Interviewer: The target is a bacterial glutathione S-transferase N-terminal domain-containing protein, possibly just one domain of it: MNLILYQFPECPYCQKVLKVIEELKIDVQLKNTRTSSKDREELIALNGKTQVPCLVIDKKPMLESDDIVAWLRKNYAA

The starting binder is an antibody Fv: VH: QVQLVQSGAEVKKPGASVKVSCKASGYTFTDYTIHWVRQAPGQGLEWMGYIFPEFGTTKYNEKFKGKATMTSDTSASTAYMELSSLRSDDTAVYYCARDLPGLPFTFAYWGQGTTVTVSS VL: DIVMTQSPSTLSASVGDRVTITCKASQSIFIDLAWYQQKPGKAPKLLISDASTLQSGVPSRFSGSGSGTEFTLTISSLQPDDFATYFCQQSADLPLTFGQGTKLEIK

A model of the two together, with the target as the first chain:
Amino acid sequence: MNLILYQFPECPYCQKVLKVIEELKIDVQLKNTRTSSKDREELIALNGKTQVPCLVIDKKPMLESDDIVAWLRKNYAA
Amino acid sequence: QVQLVQSGAEVKKPGASVKVSCKASGYTFTDYTIHWVRQAPGQGLEWMGYIFPEFGTTKYNEKFKGKATMTSDTSASTAYMELSSLRSDDTAVYYCARDLPGLPFTFAYWGQGTTVTVSS
Amino acid sequence: DIVMTQSPSTLSASVGDRVTITCKASQSIFIDLAWYQQKPGKAPKLLISDASTLQSGVPSRFSGSGSGTEFTLTISSLQPDDFATYFCQQSADLPLTFGQGTKLEIK
């Protein structure tokens, strides 16, 4: 699976997802929507809005940090 | 229906402290940040900082470090802000606010405000 | 810190007028800007997020535009309920900062 997370580290809701990624040692490409205008424009093109965190799973976006955490724990539990 | 209900008005002398409460309802308290914003009489709005109750993490505006302490009680779904060493220029209305779902740092829900008056 | 500067500070207008309030950022904030309405003794009310996204329940006569450093709030036909103070707020960087406010008064 190809995982991309649109986020910025100062966002508390993004930290909720990032902590799970670190805990479960999941390989995720991180894109920073506050330091990269390209990454921000990609997110707008994908969802029509700047909402973060956004996990892209094989080109399909998932919004809402709690849903993202639940999906990661279900699919990457040890 | 998201609701933030704050504690009542306070009158304090210089040098005292005050603790303002913000009780949340209509959502899962630990899932969202609570921000604090002040408004001095006749003035604009100033962001003071936030607490994220799930982890107990805080971020303060540097202007209010040492002045404000933000805490929460998850069993009571309540955030608190304590102001120490009060001065007359701490006289203001203090609001708690919650982010728009999925759009952090944009405040869709506000408490009614708590007036803190500091006078001799 | 990002300084947000609103103009004008006070605006006198009549019911039915088209009004525009301007907000300038001291550095680019892309579209990370919100607009709030505040009436005396009340908490601010969110009107617009991401520079132009109208919030649910906000009348369509309100619109926002801009990106980078210059933003506008427009009320296309002023109603009695619209006399209030308006604030812009950047969400691009901490500390979060507000404009000084624009008081919209009845003429």

Where do they meet?

Designer: The heavy chain covers the target's P12, Y13 and K16, on a helix, and nearby F8 and C11. The light chain faces R34, on a loop, and helical R40. Binder residues carry H: or L:, target residues have no prefix, and numbering is sequential along each chain. All structures and binding effects here are computed, not measured.

Interviewer: Assume L:I31D and L:A92H are introduced. Is binding predicted to drop?

Designer: No, it's predicted to rise. Both original residues only graze the target. L:D31, in CDR-L1, forms a salt bridge with R40, while L:H92, in CDR-L3, rests against R34 and makes a backbone hydrogen bond to it. Either swap could be responsible. Both enter the parent, the best design so far, on which each round builds.

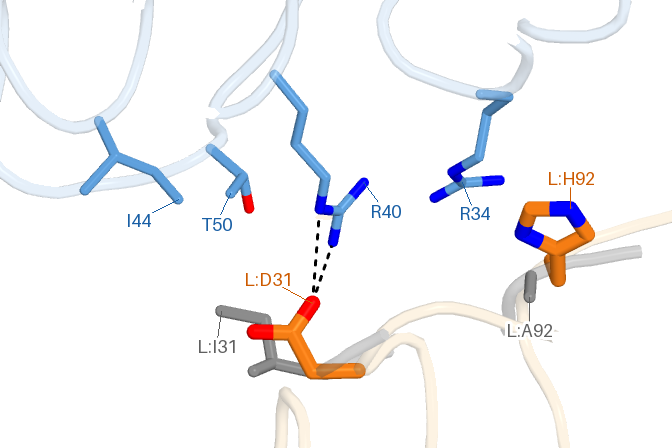
L:I31D and L:A92H near R34, R40, I44 and T50, with old side chains gray, new ones orange and target residues blue. Here and below, any dashes link polar atoms that lie close in one sampled model; the description keeps to bonds found in a majority of the models.

Interviewer: Is binding better after H:D99E with L:S91G, or not?

Designer: It's predicted to be far worse. In the parent, H:D99 in CDR-H3 hydrogen-bonds to Y13, and the L:S91 backbone bonds to R34. The variant can't be placed reliably on the target, so contacts can't say which swap is to blame.

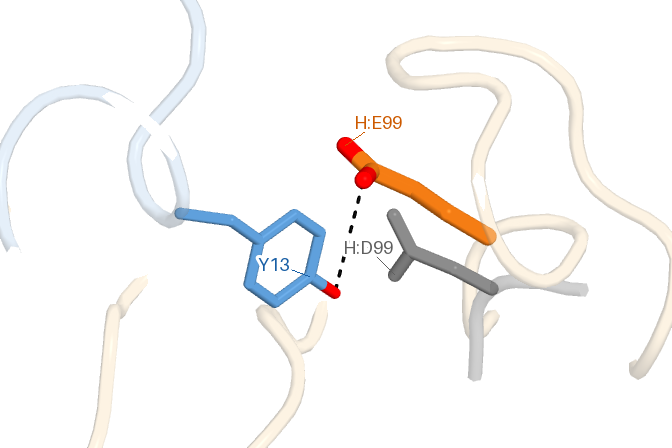
H:D99E beside Y13.

Interviewer: Tell me whether H:P104V improves affinity.

Designer: Yes, predicted affinity improves greatly, and the swap is kept. This CDR-H3 proline lies against F8, C11 and Y13. Valine holds those and reaches P12 too, although L:D32 loses its packing against R34. The branched side chain may fill this nonpolar patch better, or removing the proline ring may let the loop settle.

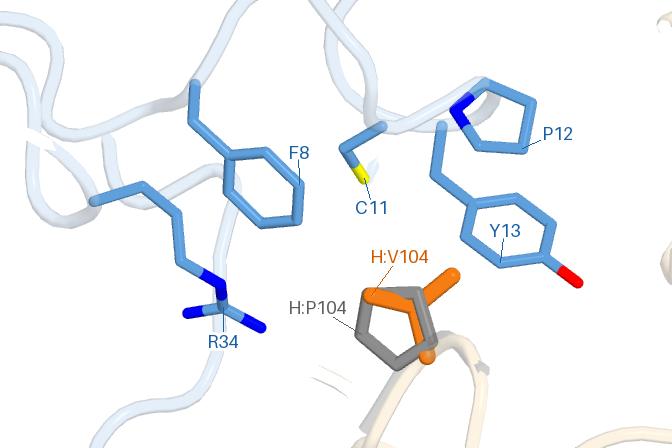
H:P104V with F8, C11, P12, Y13 and R34.

Interviewer: Sum up the consequence of H:D31E with H:D99S.

Designer: A steep predicted decline. H:D31, in CDR-H1, sits near the like-charged D66, and H:D99 bonds to Y13. The variant yields no trustworthy structure. Both rounds altering H:D99 end this way, which suggests that bond matters, though neither isolates it.

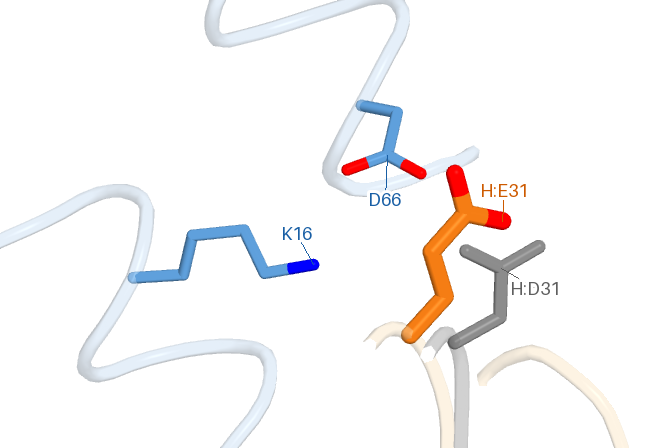
H:D31E near K16 and D66.

Interviewer: Suppose L:S91T goes in. Is binding expected to drop?

Designer: No, it's expected to rise, so threonine joins the parent. The backbone hydrogen bond to R34 persists, and L:D32 again lies against R34. The added methyl may steady the loops around that arginine, since threonine makes no new target contact itself.

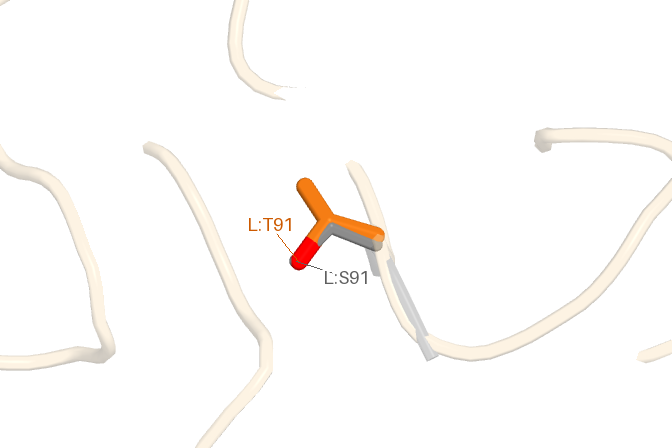
L:S91T, with no target residue near enough to draw.

Interviewer: Is binding better after L:H92L?

Designer: No, the prediction is far worse. Histidine nestles against R34 and hydrogen-bonds with it, including to its backbone. Leucine only brushes R34 and R40, and its side chain can't hydrogen-bond. L:F30 also loses R34 and S37, and L:L94 loses E10, so histidine seems to help position its neighbours.

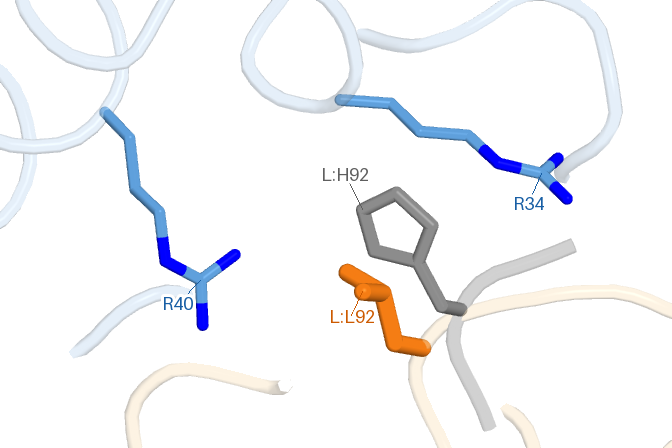
L:H92L beside R34 and R40.

Interviewer: Does L:D32E improve affinity?

Designer: No, modelled affinity drops. Either acid at this CDR-L1 position touches R34 and forms salt bridges with R34 and R40, so the contacts don't explain it. Perhaps the longer, more flexible glutamate costs more to hold in place.

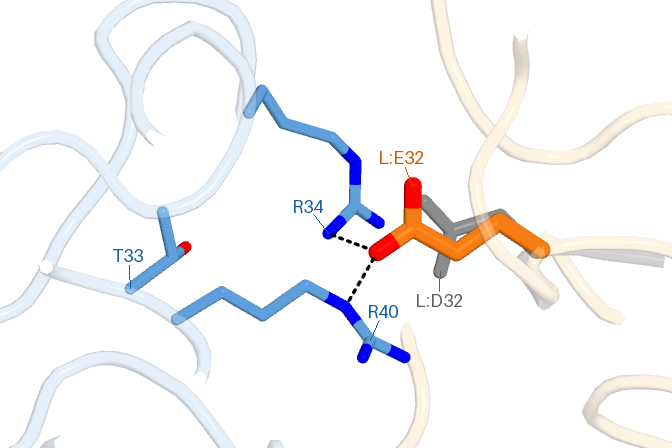
L:D32E with T33, R34 and R40.

Interviewer: Briefly, what follows from H:D31N with L:F30L?

Designer: A predicted decline. Asparagine removes the like charge near D66 but hardly engages the target. In CDR-L1, phenylalanine spans R34, S37 and R40, whereas leucine misses S37, and L:H92 loses its bond to the R34 backbone. The missing ring is a plausible cause, but the swaps aren't separated.

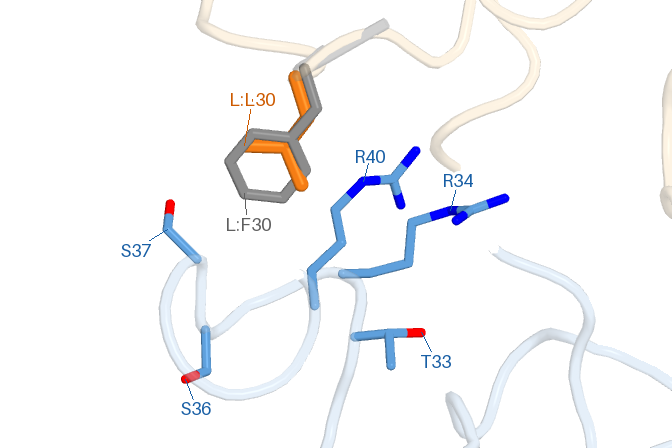
L:F30L among T33, R34, S36, S37 and R40.

Interviewer: Assume L:D31Q is introduced. Is binding predicted to drop?

Designer: No, it's predicted to stay about level, and the parent keeps aspartate. Glutamine gives up the salt bridge and only skims R40. That bridge therefore looks dispensable, perhaps because L:D32 already pairs with the same arginine.

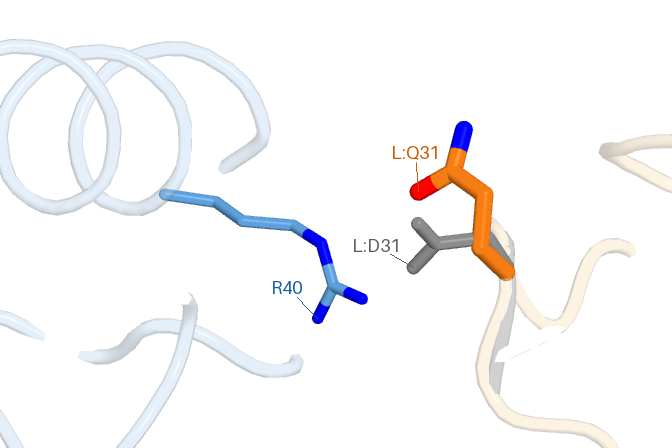
L:D31Q beside R40.

Interviewer: Is binding better after H:F105W with L:D32W, or not?

Designer: It's computed to be far worse. At H:105, in CDR-H3, the larger ring keeps F8 but trades P12 for E10. L:W32 leans on T50, and the salt bridges that aspartate made with R34 and R40 are gone. H:V104 and L:F30 lose contacts too. Gains elsewhere, including an H:D31 salt bridge to K16, apparently can't compensate for the added bulk or lost charge.

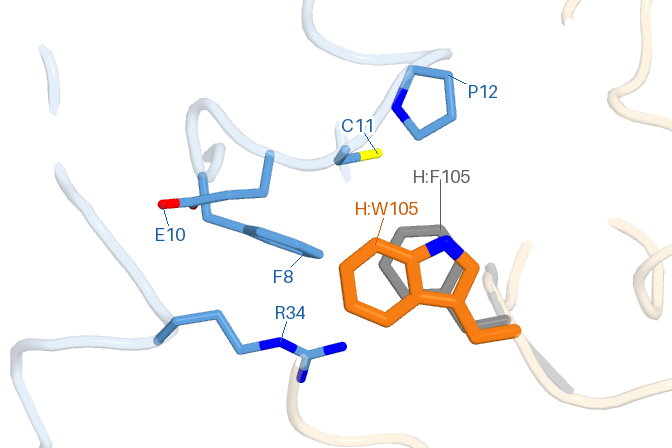
H:F105W with F8, E10, C11, P12 and R34.

Interviewer: Tell me whether H:F52T with H:F105W improves affinity.

Designer: No, predicted affinity falls sharply. H:F52, in CDR-H2, covers P12, Y13 and K16, while the small threonine scarcely reaches P12. Tryptophan here keeps F8 and P12 and adds E10, yet the light chain loses contacts with R34 and E10. Both tryptophan rounds fare badly, but each includes another suspect.

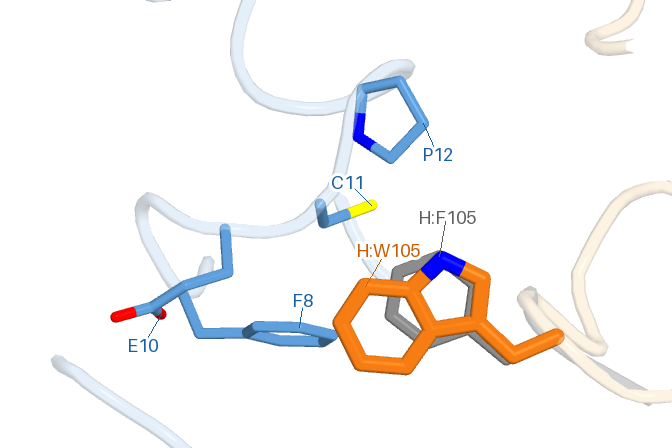
H:F105W near F8, E10, C11 and P12.

Interviewer: Give the predicted consequence of H:F52I.

Designer: Decline. Isoleucine holds P12 but lets go of Y13 and K16, and H:T33 loses a hydrogen bond to Y13. New backbone bonds from H:T30 and H:D31 to K16 don't make up for it. Hydrophobicity alone seems insufficient, and the ring's breadth probably matters.

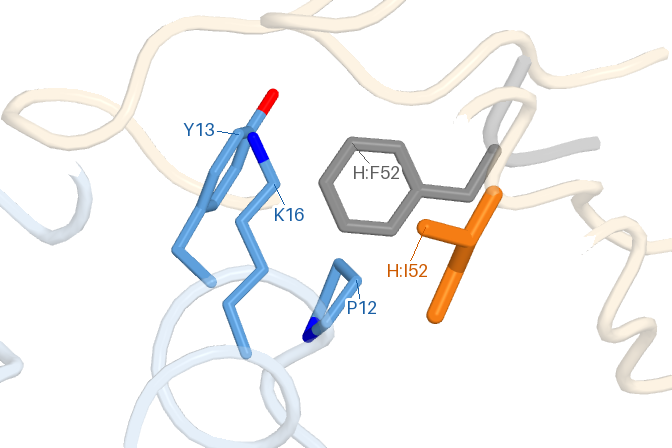
H:F52I beside P12, Y13 and K16.

Interviewer: Suppose H:D31E goes in alone. Is binding expected to drop?

Designer: No, it's expected to stay about level, and the parent stands. Either acid leaves a negative charge near D66. This points to H:D99S as the likely cause of the earlier pair's decline.

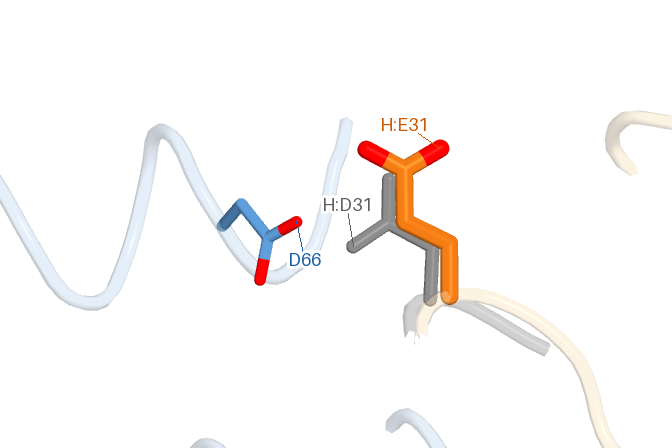
H:D31E beside D66.

Interviewer: Is binding better after H:Y50Q with H:G102R?

Designer: No, it's predicted to be worse. The CDR-H2 tyrosine rests on P12, which glutamine hardly reaches. In CDR-H3, arginine meets Q51 more fully than glycine does. Other contacts appear, but H:V104 loses P12 and H:T33 loses a bond to Y13. Uncovering P12 may be the cost, though either swap could contribute.

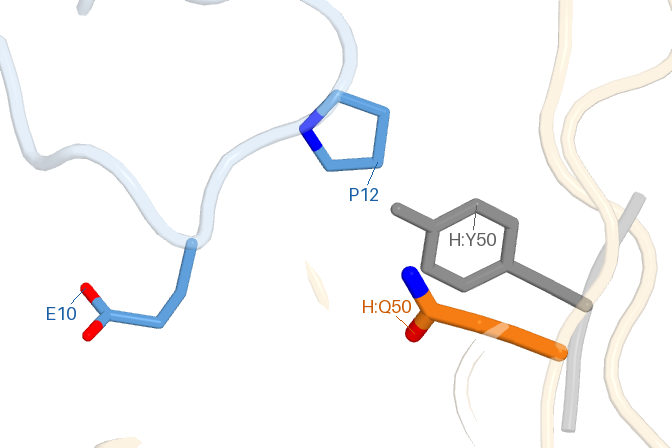
H:Y50Q near E10 and P12.

Interviewer: Does H:F55D improve affinity?

Designer: No, predicted affinity is roughly steady, so the swap isn't kept. This CDR-H2 phenylalanine lies against K16, while aspartate instead forms a salt bridge with K19. The exchange appears about even.

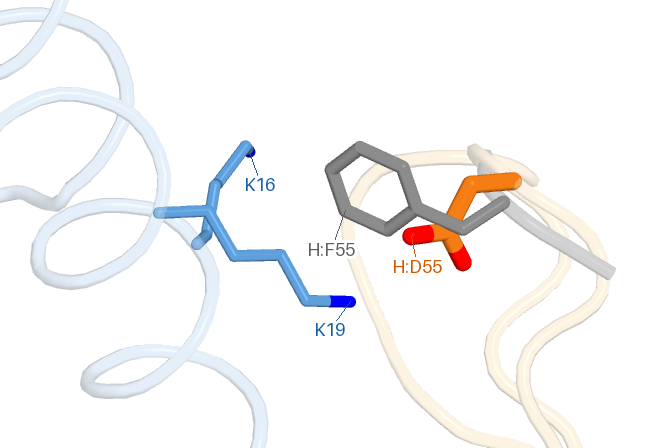
H:F55D with K16 and K19.

Interviewer: Which design is best overall?

Designer: The one carrying H:P104V, L:I31D, L:S91T and L:A92H, with a confidently modelled interface and far better predicted binding than the start: VH: QVQLVQSGAEVKKPGASVKVSCKASGYTFTDYTIHWVRQAPGQGLEWMGYIFPEFGTTKYNEKFKGKATMTSDTSASTAYMELSSLRSDDTAVYYCARDLPGLVFTFAYWGQGTTVTVSS VL: DIVMTQSPSTLSASVGDRVTITCKASQSIFDDLAWYQQKPGKAPKLLISDASTLQSGVPSRFSGSGSGTEFTLTISSLQPDDFATYFCQQTHDLPLTFGQGTKLEIK

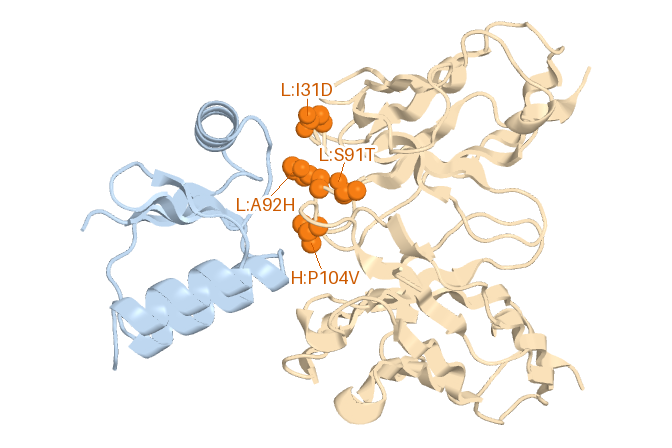
The whole final complex, target pale blue and binder pale orange, with side chains changed from the start as orange spheres.

Interviewer: What does this target want from a binder?

Designer: The predictions favor close nonpolar cover over F8, C11, P12 and Y13: valine at H:104, phenylalanine at H:52 and, less certainly, the rings of H:Y50 and H:F105, with H:D99 hydrogen-bonding to Y13.

Around R34 and R40, they favor a short acid at L:32, threonine at L:91, a hydrogen-bonding histidine at L:92 and probably phenylalanine at L:30. H:31, H:55 and L:31 look more tolerant.

They argue against leucine at L:92, a longer acid at L:32 and losing the ring at H:52. From paired swaps only, they also discourage replacing H:D99 or putting tryptophan at H:105 or L:32.